# Mutating a helical minibinder against a DUF985 protein

The target was a DUF985 domain-containing protein, and the sequence used may represent a single domain of it. The site considered here lay mainly on two stretches, one near the N-terminus of that sequence and one at its C-terminus, made up of strands, loops and a little helix.

Target sequence: MTALPGWAADLGMSPHPEGGWYAETWRSDLTIPQDALSDGYAGPRSAGTAILFLLMPGQESAWHTVRSAEMWLYHRGSPLLLEVGAEMIDTTTHLLGADIVAGQRPQVLVPPGHWQRARPRDDEPTLVSCVVVPGFDFTDFTMHT

Starting binder, 63 residues: MDKEEMIELAEQMYEYFKENGFDEGAEWAKKIIENIEKSDNLERLEKLLDNLMAFFYDFLARR

The predicted pose of the binder on its target:
């Protein structure tokens, strides 16, 4: 794996079509039926899903929404600039990272349906987890171009 | 590359994913095609297409 840091080669990651590298690490066996979900879900959902997500310097997770809530959890590398908002303007920028004293936070919740965009702050890779509850499905995902 | 060429390439990847039962890959390709049709931001579209191609080659390598 010439494009990834050596430690990431063992994580089984694939390129993500939105940018970066990912590996799904968890998909709950518990299924939420459609009639127990809020309006807009096209079918049942797993109770939750998680991925590892790696962004290299110069990569970004471009503007997108997910119908479900999504939590970003910092693991290592560059702090991550994560923009969140009900619209793609007047957003809040979060600094996802480990240095609490410097104002970084190790977890950031993106509310359902909110726009989000992310990129490493520094010239180093960022590794995070993204947890989606109810679990991720493509019909819940919208990207902006 | 122009939009017609981008669409043709993305459709080839879509058909391959479909023929090989990779519903996830087909859905990503379909979303990329939709974005190519809707946007005039060629630089952004080229990046999306490059990402899709990397995803496609990774599937080929893992089969």
């Amino acid at each position: 794996m010439t494009a990834l840091p050596g430690w990431a080669a063992d994580l089984g990651m694939s390129p993500h079509p939105e940018g970066g590298w990912y590996a799904e690490t968890w998909r709950s066996d518990l299924t939420i039926p459609q009639d127990a979900l809020s309006d807009g879900y096209a079918g049942p959902r797993s109770a939750g899903t998680a991925i590892l997500f790696l962004l290299m310097p110069g990569q970004e997770s471009a503007w997108h929404t997910v119908r479900s809530a999504e939590m970003w959890l910092y693991h290592r590398g560059s702090p991550l600039l994560l923009e969140v908002g009900a619209e793609m303007i007047d957003t809040t920028t979060h600094l996802l990272g480990a240095d609490i004293v410097a104002g970084q936070r190790p977890q950031v919740l993106v509310p359902p349906g909110h726009w989000q965009r992310a990129r490493p702050r520094d010239d180093e890779p960022t590794l995070v987890s993204c947890v989606v509850v109810p679990g991720f499905d493509f019909t819940d995902f919208t990207m902006h171009t | 590359m122009d939009k017609e060429e981008m669409i043709e390439l993305a459709e080839q990847m879509y058909e391959y994913f479909k023929e090989n039962g990779f519903d996830e890959g087909a859905e990503w390709a379909k979303k990329i095609i939709e974005n190519i049709e809707k946007s005039d931001n060629l630089e952004r579209l080229e990046k999306l297409l490059d990402n899709l191609m990397a995803f496609f080659y990774d599937f080929l390598a893992r089969r």

All structures and binding effects below came from computation, and none was measured. Each variant carried one mutation in the binder and was compared with the baseline, the best design up to that point. The starting design, which served as the first baseline, could not be placed on the target with confidence.

## 1. N51V

Computed binding went down with N51V, in binder helix 3. Valine removed a hydrogen-bonding amide and is less favorable in helices than many residues, but neither design had a reliable pose from which to identify a cause.

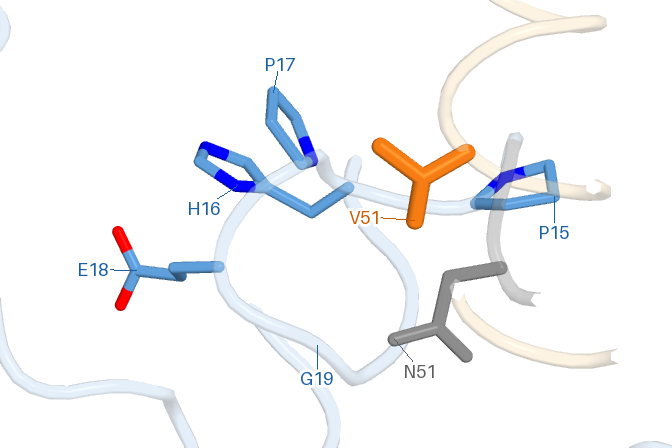
N51V near target P15 to G19, with the old side chain in gray, the new one in orange and target residues in blue. Dashes in these pictures mark polar contacts in a single prediction; only those that persist from model to model count as bonds in the text.

## 2. D58S

D58S, further along helix 3, ranked lower than the baseline. It exchanged a negative charge for a small hydroxyl side chain. The binder's placement remained uncertain, so no particular contact could be blamed.

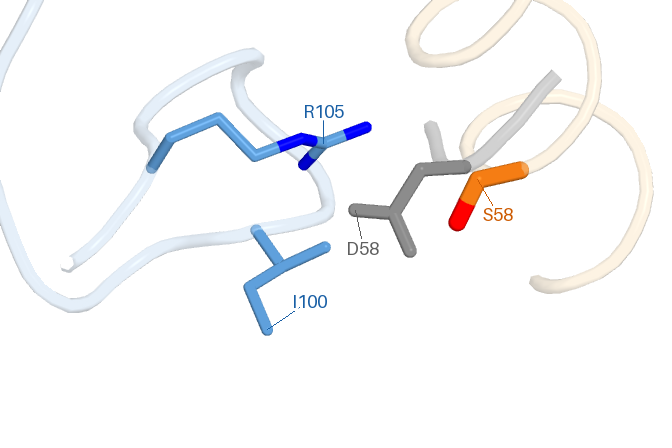
D58S with target I100 and R105, the old binder overlaid on the new pose.

## 3. D58E

The modelled interaction was weaker with D58E. Glutamate kept the charge and added a methylene, again without yielding a dependable pose. Together with D58S, this suggested that aspartate's combination of charge and short reach suited the position.

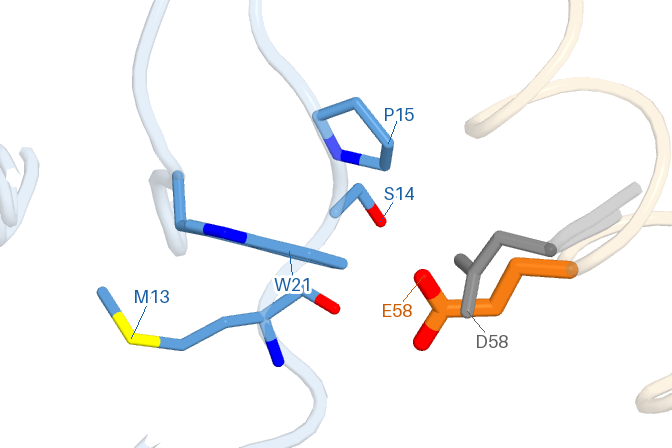
D58E with target M13, S14, P15 and W21.

## 4. A54W

Replacing alanine with tryptophan in helix 3, A54W, lowered computed binding. The large indole offered more nonpolar surface, but the binder still had no well-defined position on the target and the loss could not be traced to contacts.

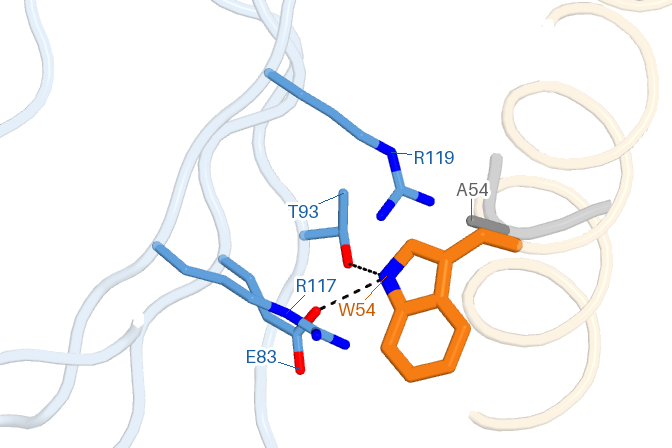
A54W with target E83, T93, R117 and R119, the old binder overlaid on the new pose.

## 5. E27R

E27R, in binder helix 2, left the ranking essentially unchanged. Reversing the charge did not resolve the uncertain placement, and the starting design remained the baseline.

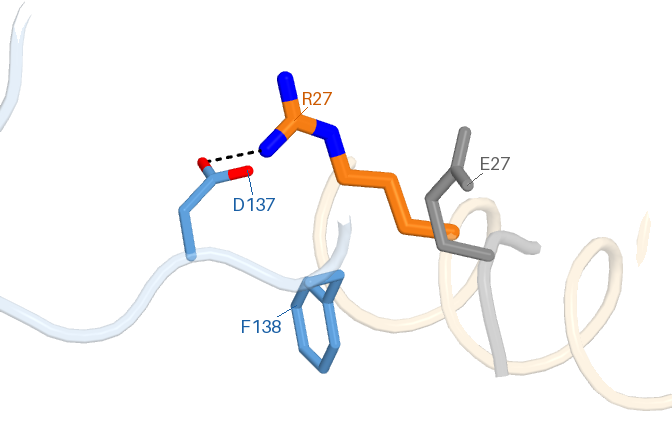
E27R with target D137 and F138.

## 6. W28Y

With W28Y, also in helix 2, the modelled interaction became weaker. Tyrosine kept an aromatic ring while reducing its size. Neither form of the binder docked convincingly, which left the result without a structural explanation.

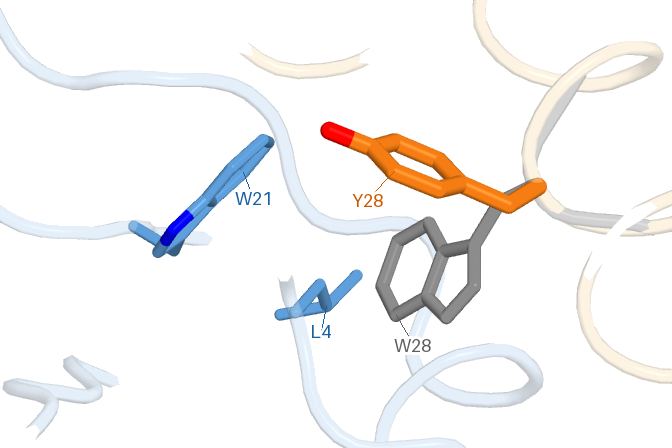
W28Y with target L4 and W21, the old binder overlaid on the new pose.

## 7. K31Q

K31Q, in helix 2, raised computed binding by a large margin. The binder now adopted a confident pose, in which Q31 hydrogen-bonded to the backbone of target strand residues F141 and M143.

Lysine's charged amine can only donate hydrogen bonds, whereas glutamine's amide can both donate and accept, making it a good partner for exposed strand backbone. That pairing probably anchored the helix. K31Q was carried into the baseline.

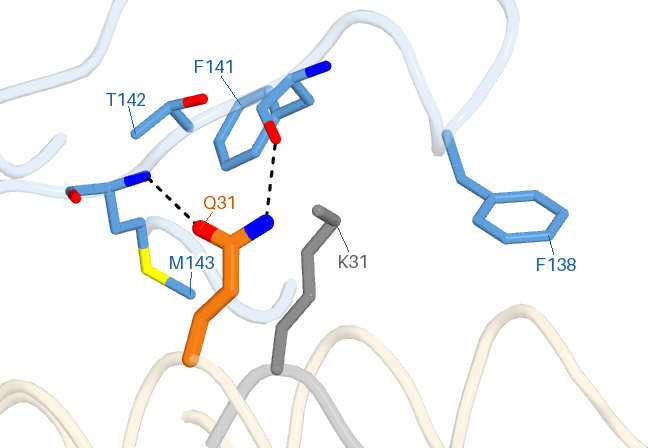
K31Q with target F138, F141, T142 and M143.

## 8. N35H

N35H ranked far lower than the baseline. One helical turn beyond Q31, binder N35 had hydrogen-bonded to the backbone of target H144. With histidine there, the complex could no longer be modelled confidently. The bulkier imidazole may have been unable to reproduce the geometry of the small amide.

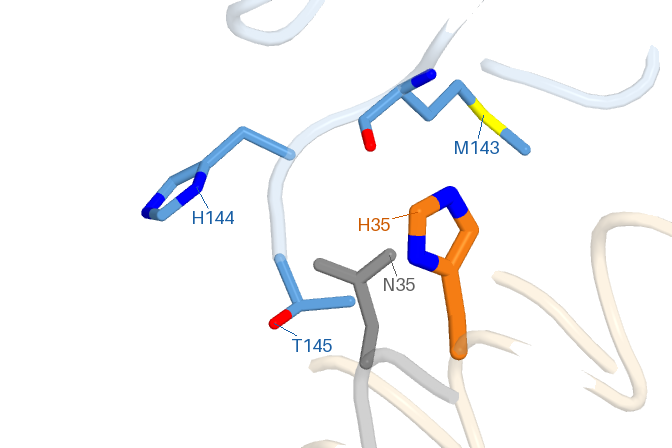
N35H with target M143, H144 and T145.

## 9. K47P

Computed binding fell sharply with K47P, in helix 3. Binder K47 had only grazed target E60, yet the variant had no reliable pose. So marginal a contact seemed unlikely to explain the drop. More plausibly, proline, which lacks a backbone NH, distorted the helix that carried other interface residues.

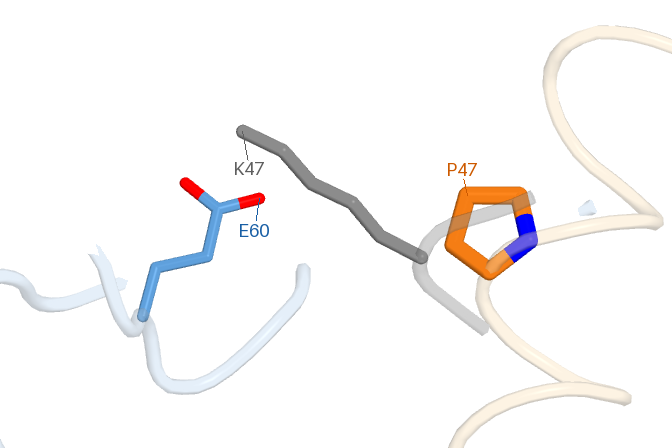
K47P with target E60.

## 10. E27F

The modelled interaction grew stronger with E27F. Position 27 packed against target F138 both before and after the mutation, but an aromatic ring now took the place of a charged side chain, probably a better match for that nonpolar neighbor.

The gain came despite losses elsewhere: binder W28 no longer packed against target F136, and Q31 gave up its hydrogen bond to the F141 backbone. E27F joined K31Q in the baseline.

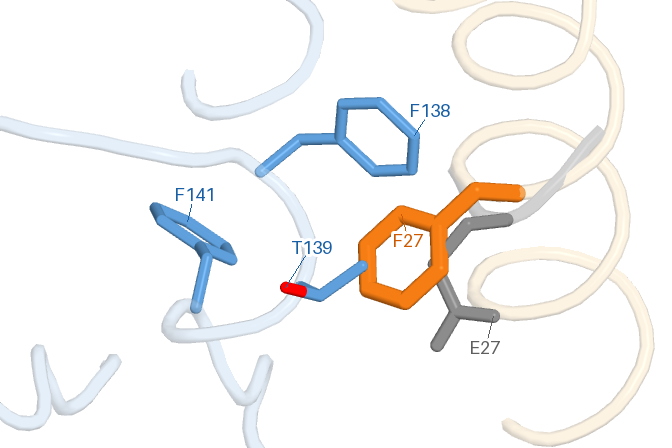
E27F with target F138, T139 and F141.

## 11. W28Y

W28Y, now made on the K31Q+E27F baseline, ranked higher. Tryptophan had packed against target H16, P17, F138 and F141. Tyrosine retained P17, F138 and F141, lost H16 and reached M143. Nearby, binder F27 gained packing against target T139, while Q31 recovered its hydrogen bond to the F141 backbone and packed against T142.

The smaller ring may have let helix 2 settle more closely against the target. Because the same mutation had ranked lower in the starting design, its benefit appeared to depend on the context set by the earlier mutations. It was added to the baseline.

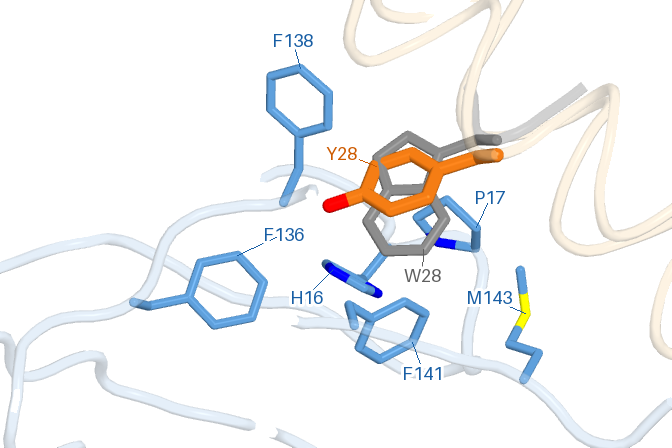
W28Y with target H16, P17, F136, F138, F141 and M143.

## 12. F27S

F27S made the modelled interaction much weaker. Binder F27 had lain against target F138 and T139, and the serine variant lacked a trustworthy pose. Serine was probably too small to cover this patch. Glutamate, with its longer side chain, had been able to pack there, although phenylalanine had ranked higher.

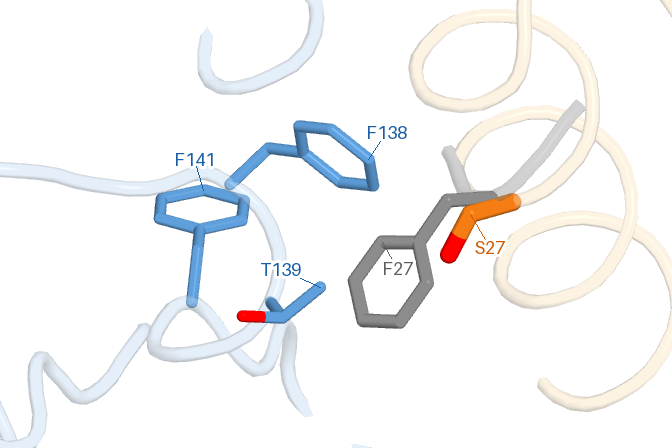
F27S with target F138, T139 and F141, the variant overlaid on the earlier design's pose.

## 13. E34Y

Computed binding held about level with E34Y, in helix 2. Glutamate had made only glancing contact with target T145, whereas tyrosine packed against H144. However, binder R44 lost its own packing against H144, and the backbone hydrogen bond made by N35 shifted from target H144 to M143. The new ring seemed to redistribute contacts without a net gain, and the baseline kept E34.

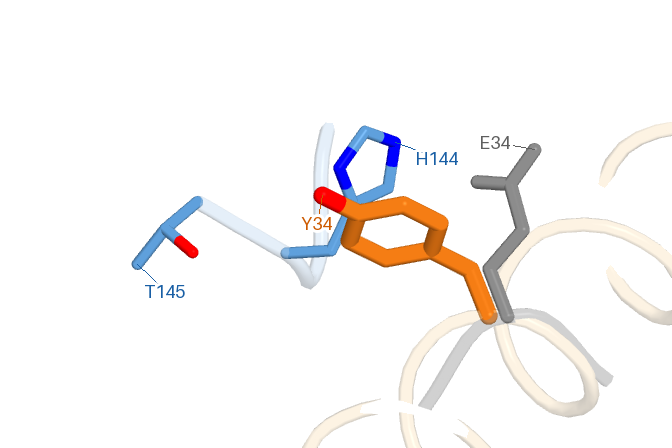
E34Y with target H144 and T145.

## 14. E24L

A large drop in computed binding followed E24L, in helix 2. Binder E24 had packed against target F138, but with leucine the placement became uncertain. The old contact did not explain this, since leucine would ordinarily suit an aromatic neighbor. Glutamate may also have helped by favoring the start of the helix or by tolerating solvent exposure.

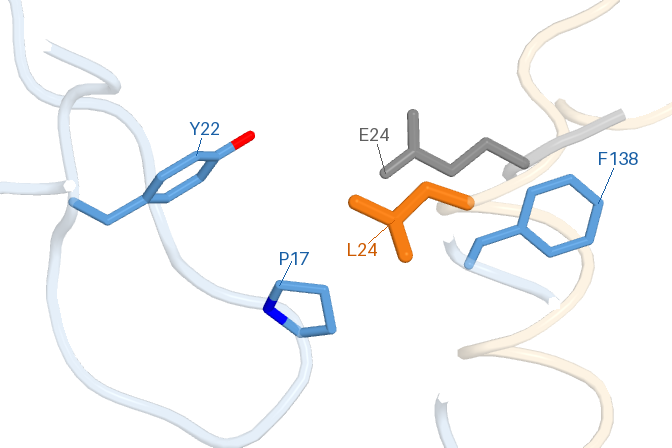
E24L with target P17, Y22 and F138.

## 15. A54N

The A54N variant ranked lower. Asparagine preserved alanine's packing against target P15 and added contact with target M1, but binder Q31 lost its packing against T142 and R44 lost H144. The larger, polar side chain may have nudged the binder away from the target's C-terminal stretch. Like A54W, this result was consistent with a preference for a small residue here.

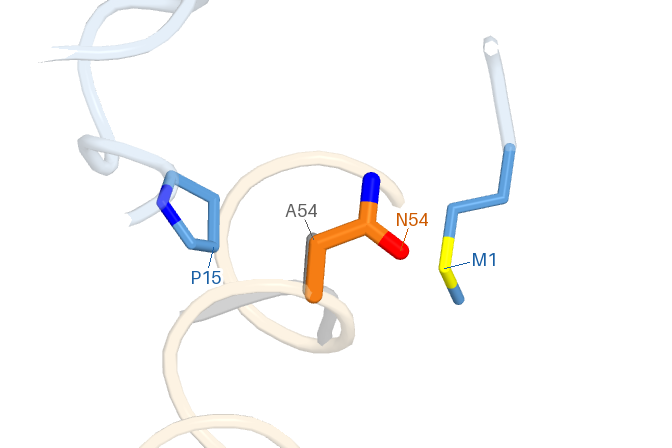
A54N with target M1 and P15.

## 16. N51Q

With N51Q, the modelled interaction weakened greatly. Binder N51 had hydrogen-bonded to the backbone of target P17 and packed against P17 and G19, whereas the glutamine variant could not be positioned with confidence. The amide was conserved, so the extra methylene probably spoiled a close fit. Valine, which lacks the amide, had also ranked lower in the starting design.

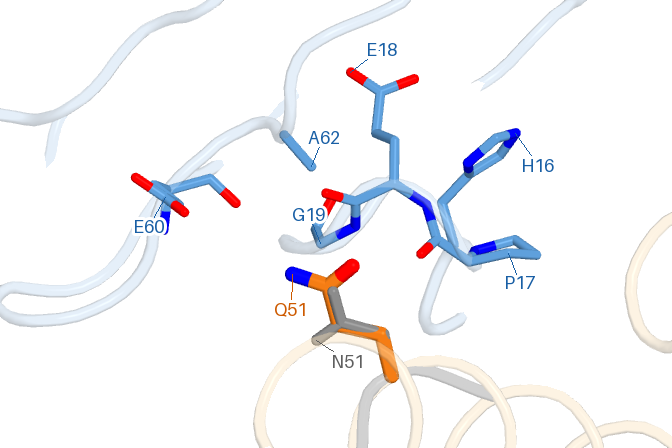
N51Q with target H16 to G19, E60 and A62, the variant overlaid on the earlier design's pose.

## Final design and interface preferences

The best design overall was E27F+W28Y+K31Q. It ranked far higher than the starting design and had a confidently predicted interface.

Final sequence: MDKEEMIELAEQMYEYFKENGFDEGAFYAKQIIENIEKSDNLERLEKLLDNLMAFFYDFLARR

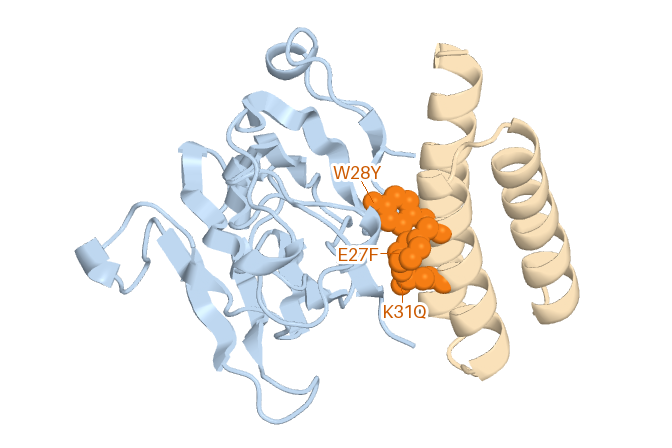
The final complex, with the target in pale blue, the binder in pale orange and side chains that differ from the start as orange spheres.

On binder helix 2, the predictions favored amides that could reach the target's backbone: glutamine at 31 for F141 and M143, and asparagine at 35 for H144. Q31 produced the largest predicted gain. Beside these, they favored phenylalanine at 27 against target F138 and T139 and, with Q31 and F27 in place, tyrosine at 28 against P17, F138, F141 and M143. Glutamate was preferred to leucine at 24, next to target F138. Binder I32 packed against M143 but was never varied.

On helix 3, the predictions favored short side chains: asparagine at 51 for the target's P17 backbone, and alanine at 54 against P15. Binder D58 hydrogen-bonded to target S14 and packed against P15, although its alternatives were tested only before a confident pose existed. Binder R44, F55 and R62 contacted target H144, P17 and S14, respectively, and were not mutated.

The predictions argued against enlarging N35, N51 or A54, shrinking F27 to serine, or placing proline within helix 3. They did not reward nonpolar surface everywhere, as positions 24 and 34 showed. Overall, they favored aromatic packing around target F138, flanked by amides of the right length to hydrogen-bond to the target's backbone.